Researcher: The target is a DUF4359 domain-containing protein from Geobacteraceae, possibly just one domain of it.

Target: MKRYRTPLILLAALALLAVTNPSFDRHKEKIAKQAREESGIISAAVGALRNELGFLRYRNYLICSVTVAKVGQPHLVSIGALGMVMVVSAD

Starting nanobody: DVQLQASGGGSVQAGGSLRLSCVASQNISNFGILGWYRQVPGSQRERVALIFLKRKFYAGSVEGRFTISRDNAKNSIYLQMNNLKPEDSAVYYCRAYDGGDYWGQGTQVTVSS

Predicted starting complex, target first:
Amino acid sequence: MKRYRTPLILLAALALLAVTNPSFDRHKEKIAKQAREESGIISAAVGALRNELGFLRYRNYLICSVTVAKVGQPHLVSIGALGMVMVVSAD
Amino acid sequence: DVQLQASGGGSVQAGGSLRLSCVASQNISNFGILGWYRQVPGSQRERVALIFLKRKFYAGSVEGRFTISRDNAKNSIYLQMNNLKPEDSAVYYCRAYDGGDYWGQGTQVTVSS
């Protein structure tokens, strides 16, 4: 008797990860929100600040995604997975 | 409306250093993007360095040689340029963005070989 339970669970998990992988727009929204919170000014709508993020590049890895700043060498700015985006903090 | 006044340009020999300054007419502590750009006549303005999310980003051609900084008490943005090369010759513009987009008037940097 064949058992497909383990492969089916793995396929379902991969599908969930892929479907919940945040888009570039969601990365930009979170980055812009964090930038406004760190500056302490709500001087522009999130949309306006997002339009000024042309130095950012999105990289889709299917089950996760990243956004990098490309002014020269790419530097990680945010990581996305499971419907969530985390902006990398300056230390 | 914010005014940005750029200064510190000049002529130097290759290998030399310059420090550019950009003084704002009001407080810059709350700007989301601060930066320096440069333009050679006939070319598009290019990003040299920026401050975003309290992080500094540099063009590959200047990384390791240029340093962007800010002094919120003096409402000033700086670009320290070391080991200058003839290809760094350009008009340098400072920028500040807080929802309004403000640019300095530019300061000429000329590097001779």

Where is the site?

Modeller: It spans helices carrying the target's Ala35, Leu49 and Glu52, loops with Phe55 and Val71, and strand residues around Leu76. Numbering is sequential along each chain, not an antibody scheme. All structures and binding outcomes here are computed, not measured.

Researcher: What does R55E+Y97H, in CDR2 and CDR3, do?

Modeller: Predicted affinity decreases sharply, and no reliable pose emerges. Originally, binder Arg55 hydrogen-bonds to the backbone of target Leu76, while binder Tyr97 bonds to the target's Ala48 backbone and rests on Leu49 and Glu52. Glutamate cannot donate arginine's bond and histidine is shorter than tyrosine, so either could be responsible.

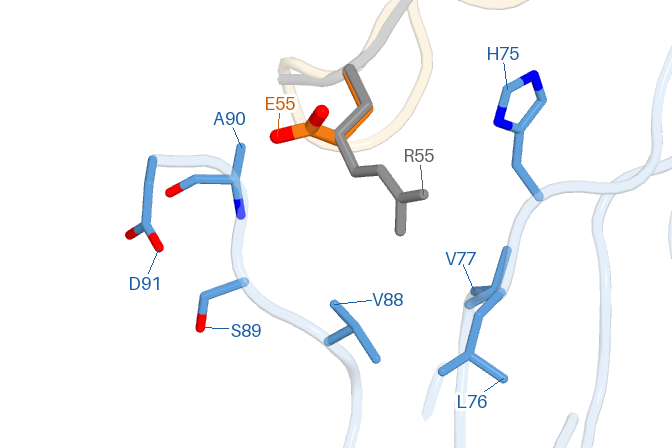
R55E laid onto the earlier pose near target Leu76 and Ala90, with the old side chain gray, the new one orange and target residues blue. Dashes in these pictures mark polar contacts in a single prediction; the text goes by what most predictions agree on, which may be fewer bonds.

Researcher: And I33K, in CDR1, with R55V?

Modeller: This design ranks far lower, without a dependable pose. Binder Ile33 lay against target Leu49 and Glu52. Lysine may bring charge too close to that leucine, and valine lacks arginine's hydrogen-bonding tip.

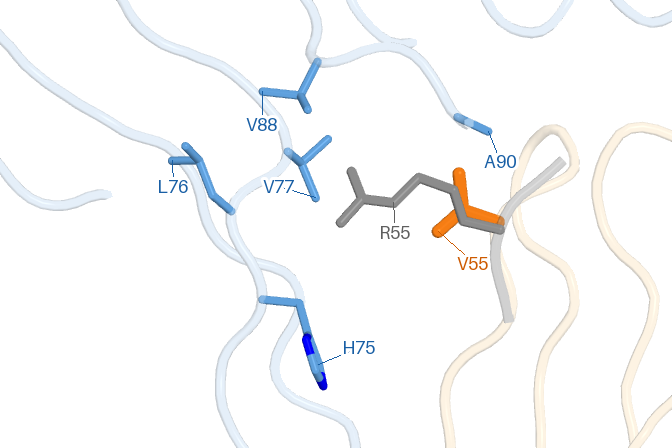
R55V laid onto the earlier pose near target Leu76 and Ala90.

Researcher: What about F52Y+A59V in CDR2?

Modeller: Computed binding goes down. Binder Phe52 sat among target Ile31, Ala35, Leu53 and Phe55. Tyrosine bonds to the target's Leu49 backbone but leaves Ile31 and Phe55, the pose shifts, and binder Arg55 loses its bond. The hydroxyl may suit this nonpolar pocket poorly. Binder position 59 loses only glancing contacts.

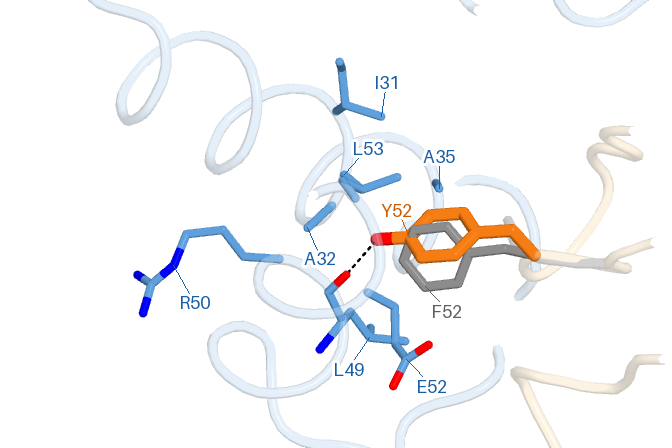
F52Y near target Ile31, Ala35 and Leu49, with the old binder laid onto the new pose.

Researcher: How does L53E+R55I fare?

Modeller: It is much less likely to bind, by the model, which finds no convincing pose. Binder Leu53, in CDR2, covered target Gln34 and Ala35. Glutamate there might be repelled by target Glu38, while isoleucine cannot make arginine's bond.

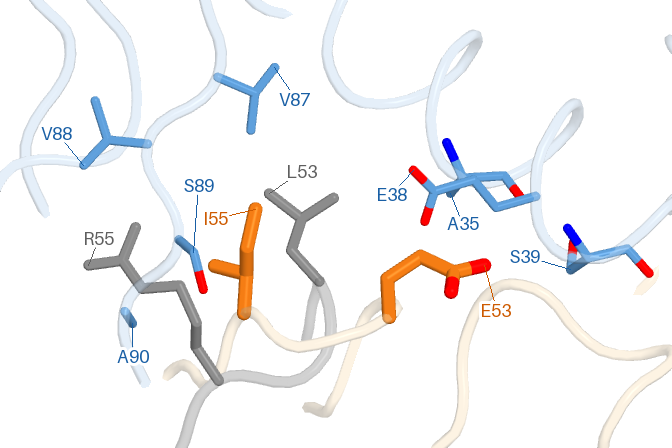
L53E+R55I near target Ala35, Glu38 and Ala90.

Researcher: And G32V+D101V, in CDR1 and CDR3?

Modeller: Predicted affinity increases, making this the best design so far. Binder Gly32 had no lasting contact, whereas valine meets target Ile41 and Leu49. Replacing binder Asp101 removes a negative charge beside target Glu52. Added hydrophobic contact and reduced repulsion could both help. Binder Tyr97 now bonds to the backbone of target Leu49.

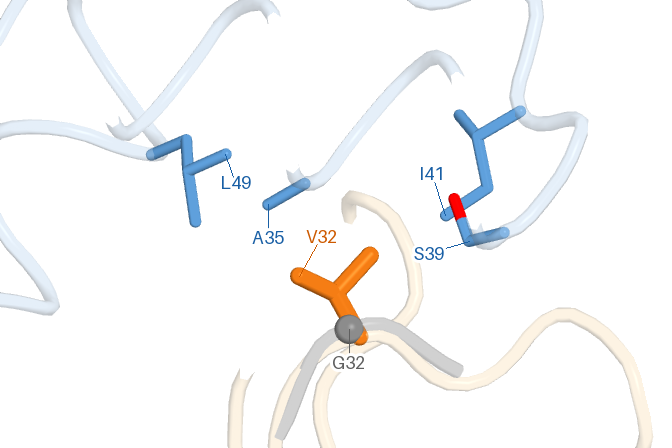
G32V beside target Ile41 and Leu49.

Researcher: Building on that, V32W+R55L?

Modeller: Computed binding drops steeply, with no trustworthy pose. Tryptophan may be too bulky where binder Val32 met target Ile41 and Leu49, but arginine's bonding group is also gone.

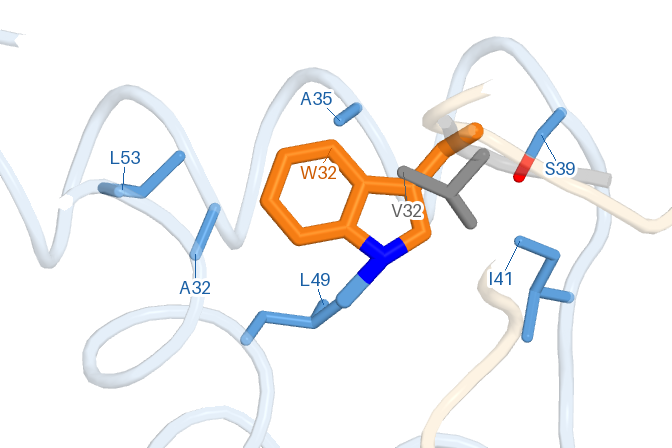
V32W near target Ile41 and Leu49.

Researcher: What does I33T+K54Y do?

Modeller: It ranks far lower, and the pose is uncertain. Threonine offers less hydrophobic surface than binder Ile33 did against target Glu52. Binder Lys54, in CDR2, only grazed target Glu38 and Ala90, though its charge may have complemented the glutamate.

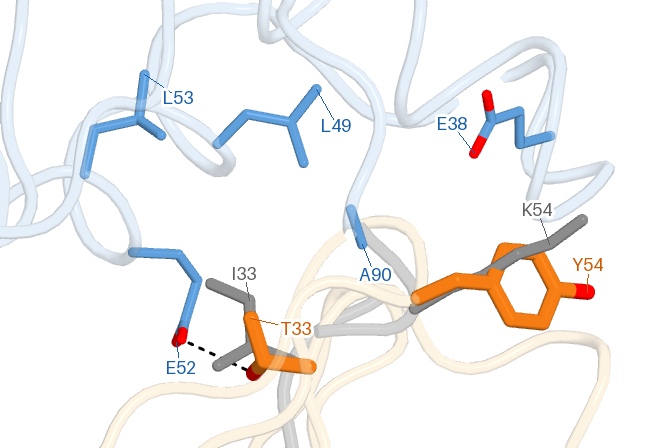
I33T+K54Y near target Glu38, Glu52 and Ala90.

Researcher: And F52L+Y97H?

Modeller: Predicted affinity decreases greatly. Binder Leu52 retains only target Phe55 from the ring's pocket. Binder His97 still touches target Leu49 and Glu52 but loses the hydrogen bond, and binder Tyr58's backbone bond to target Gly72 disappears too. The smaller side chains probably fill the site less well.

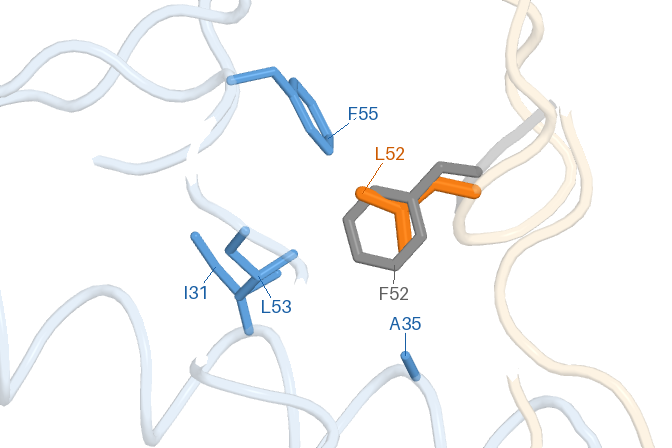
F52L among target Ile31, Ala35, Leu53 and Phe55.

Researcher: How about L53V+Y58A in CDR2?

Modeller: The model makes it less likely to bind. Binder Val53 keeps target Ala35 but misses Gln34, and binder Ala58 loses the backbone bond to target Gly72. Other hydrogen bonds rearrange, with binder Arg55 switching from target Leu76 to Val88, apparently without compensating.

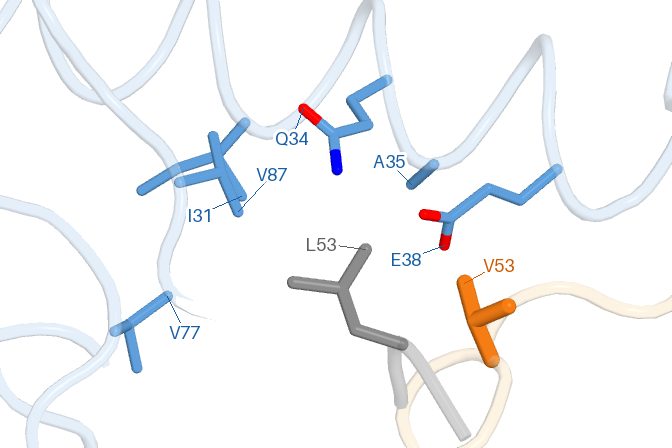
L53V near target Gln34 and Ala35.

Researcher: What happens with N30M, in CDR1, plus R55V?

Modeller: Computed binding falls a long way, leaving no credible pose. Binder Asn30 only brushed target Ser39, Gly40 and Ile41, so losing arginine's bond to target Leu76 is the likelier, though unproven, cause.

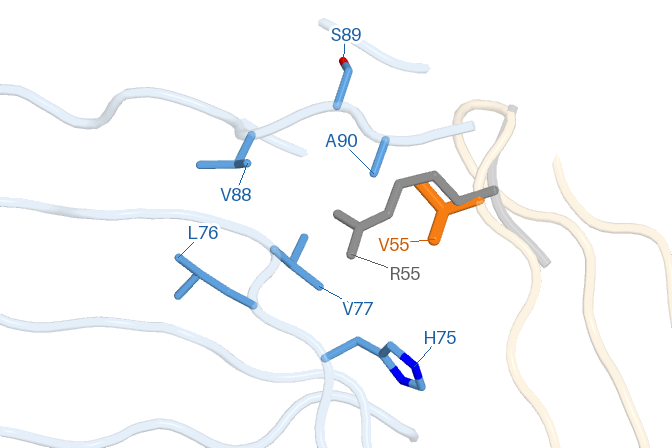
R55V near target Leu76, Val88 and Ala90.

Researcher: And F57L+D98S, in CDR2 and CDR3?

Modeller: This ranks higher and becomes the best design so far. Binder Leu57 keeps phenylalanine's contacts with target Ala69, Val71 and His75 and adds Phe55, perhaps fitting more snugly than a flat ring. Binder Ser98, like the aspartate, just skims target Ile41. Binder Ile33 also reaches target Phe55, and binder Arg55 gains contact with target Val77 and a bond to the Val88 backbone. Neither edit can be credited alone.

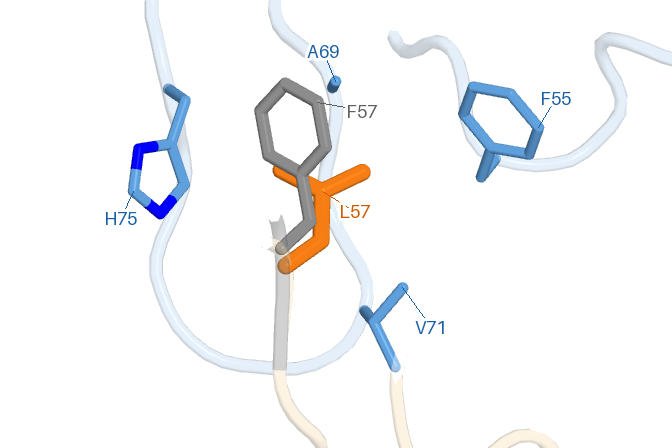
F57L among target Phe55, Ala69, Val71 and His75.

Researcher: From there, I33M+L53K?

Modeller: Predicted affinity decreases markedly, and no firm pose remains. Flexible methionine may fit worse than binder Ile33 against target Glu52 and Phe55, while lysine puts charge where binder Leu53 covered target Gln34 and Ala35.

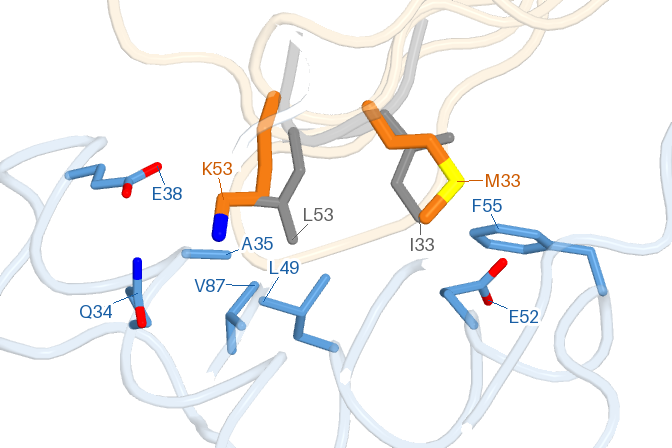
I33M+L53K near target Gln34, Ala35, Glu52 and Phe55.

Researcher: What about R55G+Y97G?

Modeller: It is far less likely to bind, by the model, and cannot be placed reliably. Glycines remove the side chains that bonded to the target's Leu76, Val88 and Leu49 backbones, and may loosen both loops.

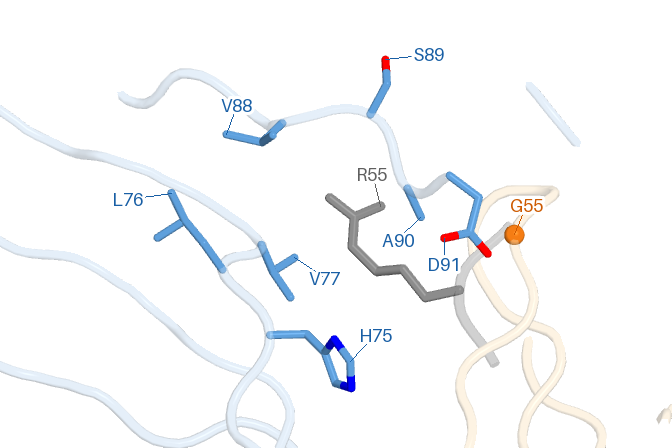
R55G near target Leu76, Val77 and Val88.

Researcher: And V32I+R55Q?

Modeller: Computed binding goes down. Binder Ile32 keeps valine's contacts and adds target Ser39. Binder Gln55 preserves the bond to target Leu76 but loses Val77 and Val88, suggesting that a shorter, neutral donor does only part of arginine's job.

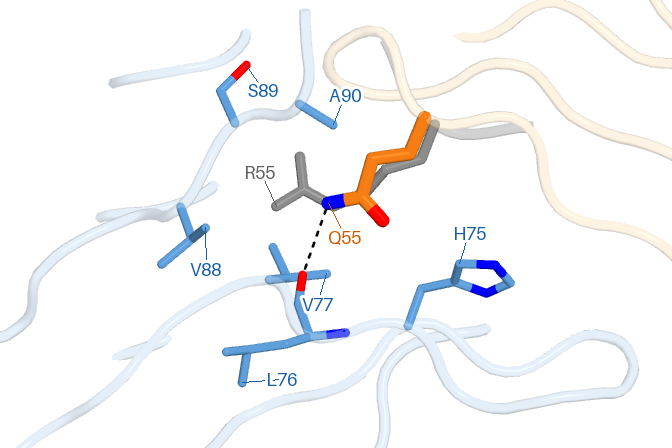
R55Q near target Leu76, Val77 and Val88.

Researcher: How does L50V+L53Y, in CDR2, compare?

Modeller: It ranks much lower. Binder Tyr53 gains hydrogen bonds to target Gln34 and Glu38, but binder Val50 scarcely reaches target Phe55 and Val71, which leucine lay against. Binder Phe52 also loses target Ala35. Exposed hydrogen bonds compete with water and may not repay lost packing.

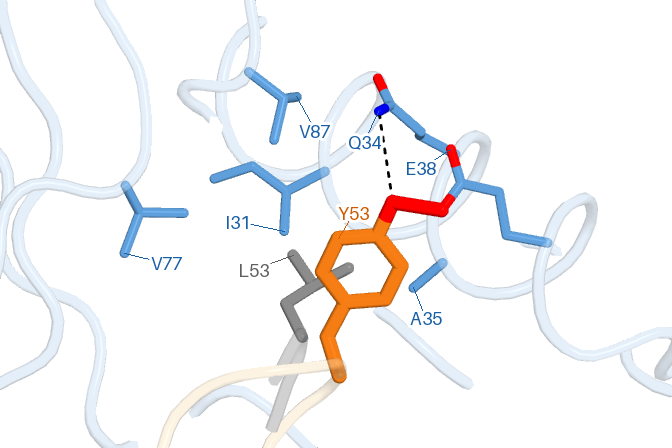
L53Y near target Gln34, Ala35 and Glu38.

Researcher: What does I33E+Y58S do?

Modeller: Predicted affinity decreases substantially. Binder Ser58 retains the backbone bond to target Gly72, but binder Glu33 hardly meets target Glu52 and Phe55, where isoleucine nestled. Repulsion between the glutamates is plausible.

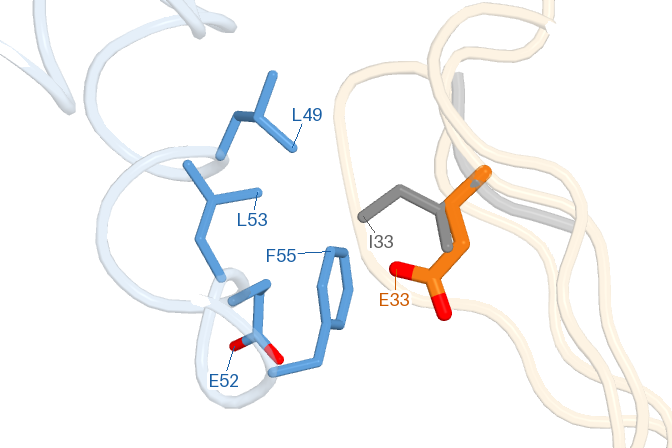
I33E near target Glu52 and Phe55.

Researcher: And L53H+K54I?

Modeller: Computed binding goes far down, with no settled pose. Polar histidine may cover target Gln34 and Ala35 less well than leucine, and isoleucine removes a positive charge near target Glu38.

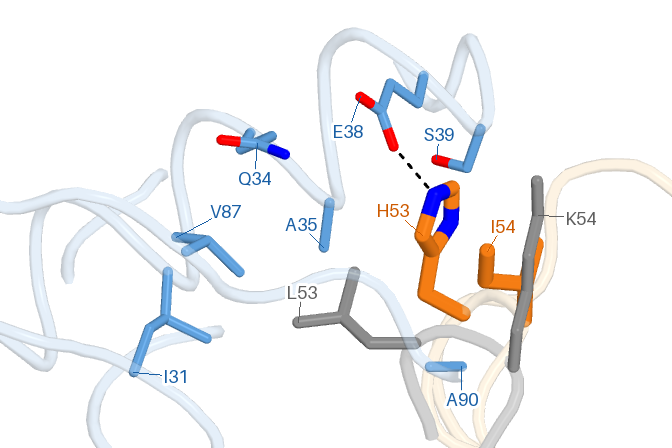
L53H+K54I near target Gln34, Ala35 and Glu38.

Researcher: What about F52L+K56N, both in CDR2?

Modeller: The design ranks far lower. Binder Leu52 keeps target Leu53 and Phe55 but loses Ile31 and Ala35. Binder position 56 only grazes target His75 either way, so the underfilled pocket is the more likely explanation.

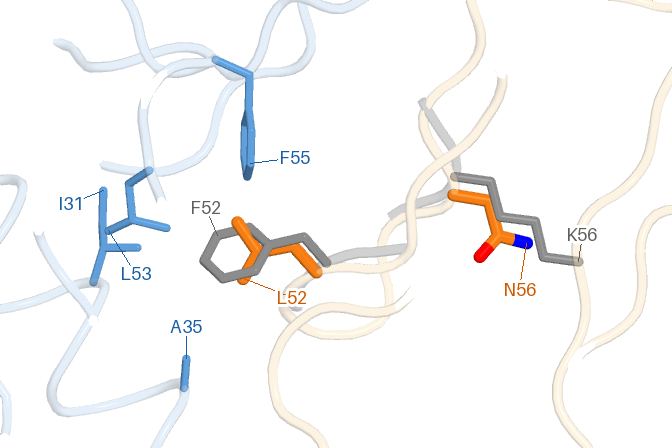
F52L+K56N, with target Ile31, Ala35, Leu53 and Phe55.

Researcher: Which design is best overall?

Modeller: The one carrying G32V+F57L+D98S+D101V. It ranks far higher than the start, with a confidently predicted interface.

Its sequence: DVQLQASGGGSVQAGGSLRLSCVASQNISNFVILGWYRQVPGSQRERVALIFLKRKLYAGSVEGRFTISRDNAKNSIYLQMNNLKPEDSAVYYCRAYSGGVYWGQGTQVTVSS

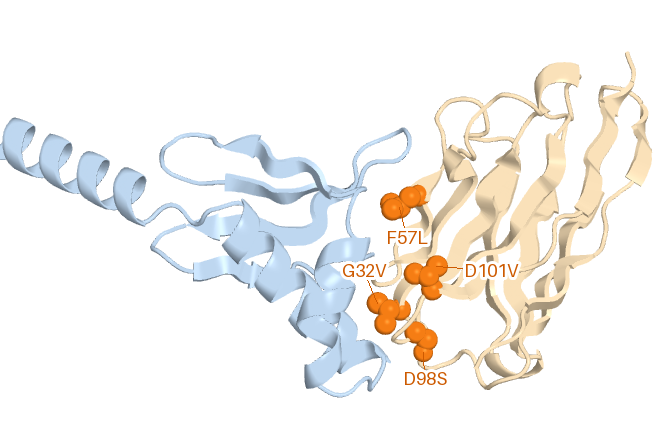
The final complex, target pale blue and binder pale orange, with side chains that differ from the start as orange spheres.

Researcher: So what does this target want from a binder?

Modeller: The predictions favor a closely fitted hydrophobic core: binder Phe52 in the pocket between target Ile31 and Phe55, binder Ile33, Leu50 and Leu57 around that same Phe55, binder Val32 on target Ile41 and Leu49, and binder Leu53 on target Gln34 and Ala35.

Around it they favor polar anchors. Binder Arg55 reaches the target's Leu76 and Val88 backbones, binder Tyr97 reaches the Leu49 backbone, and the main chain of binder Tyr58 bonds to target Gly72. Binder Arg95 forms a salt bridge with target Glu52.

They disfavor acidic side chains near target Glu52, charged or polar replacements in the core, shrinking binder positions 50, 52 or 53, and replacing binder Arg55. Because the edits come in pairs, each single-position preference remains an inference.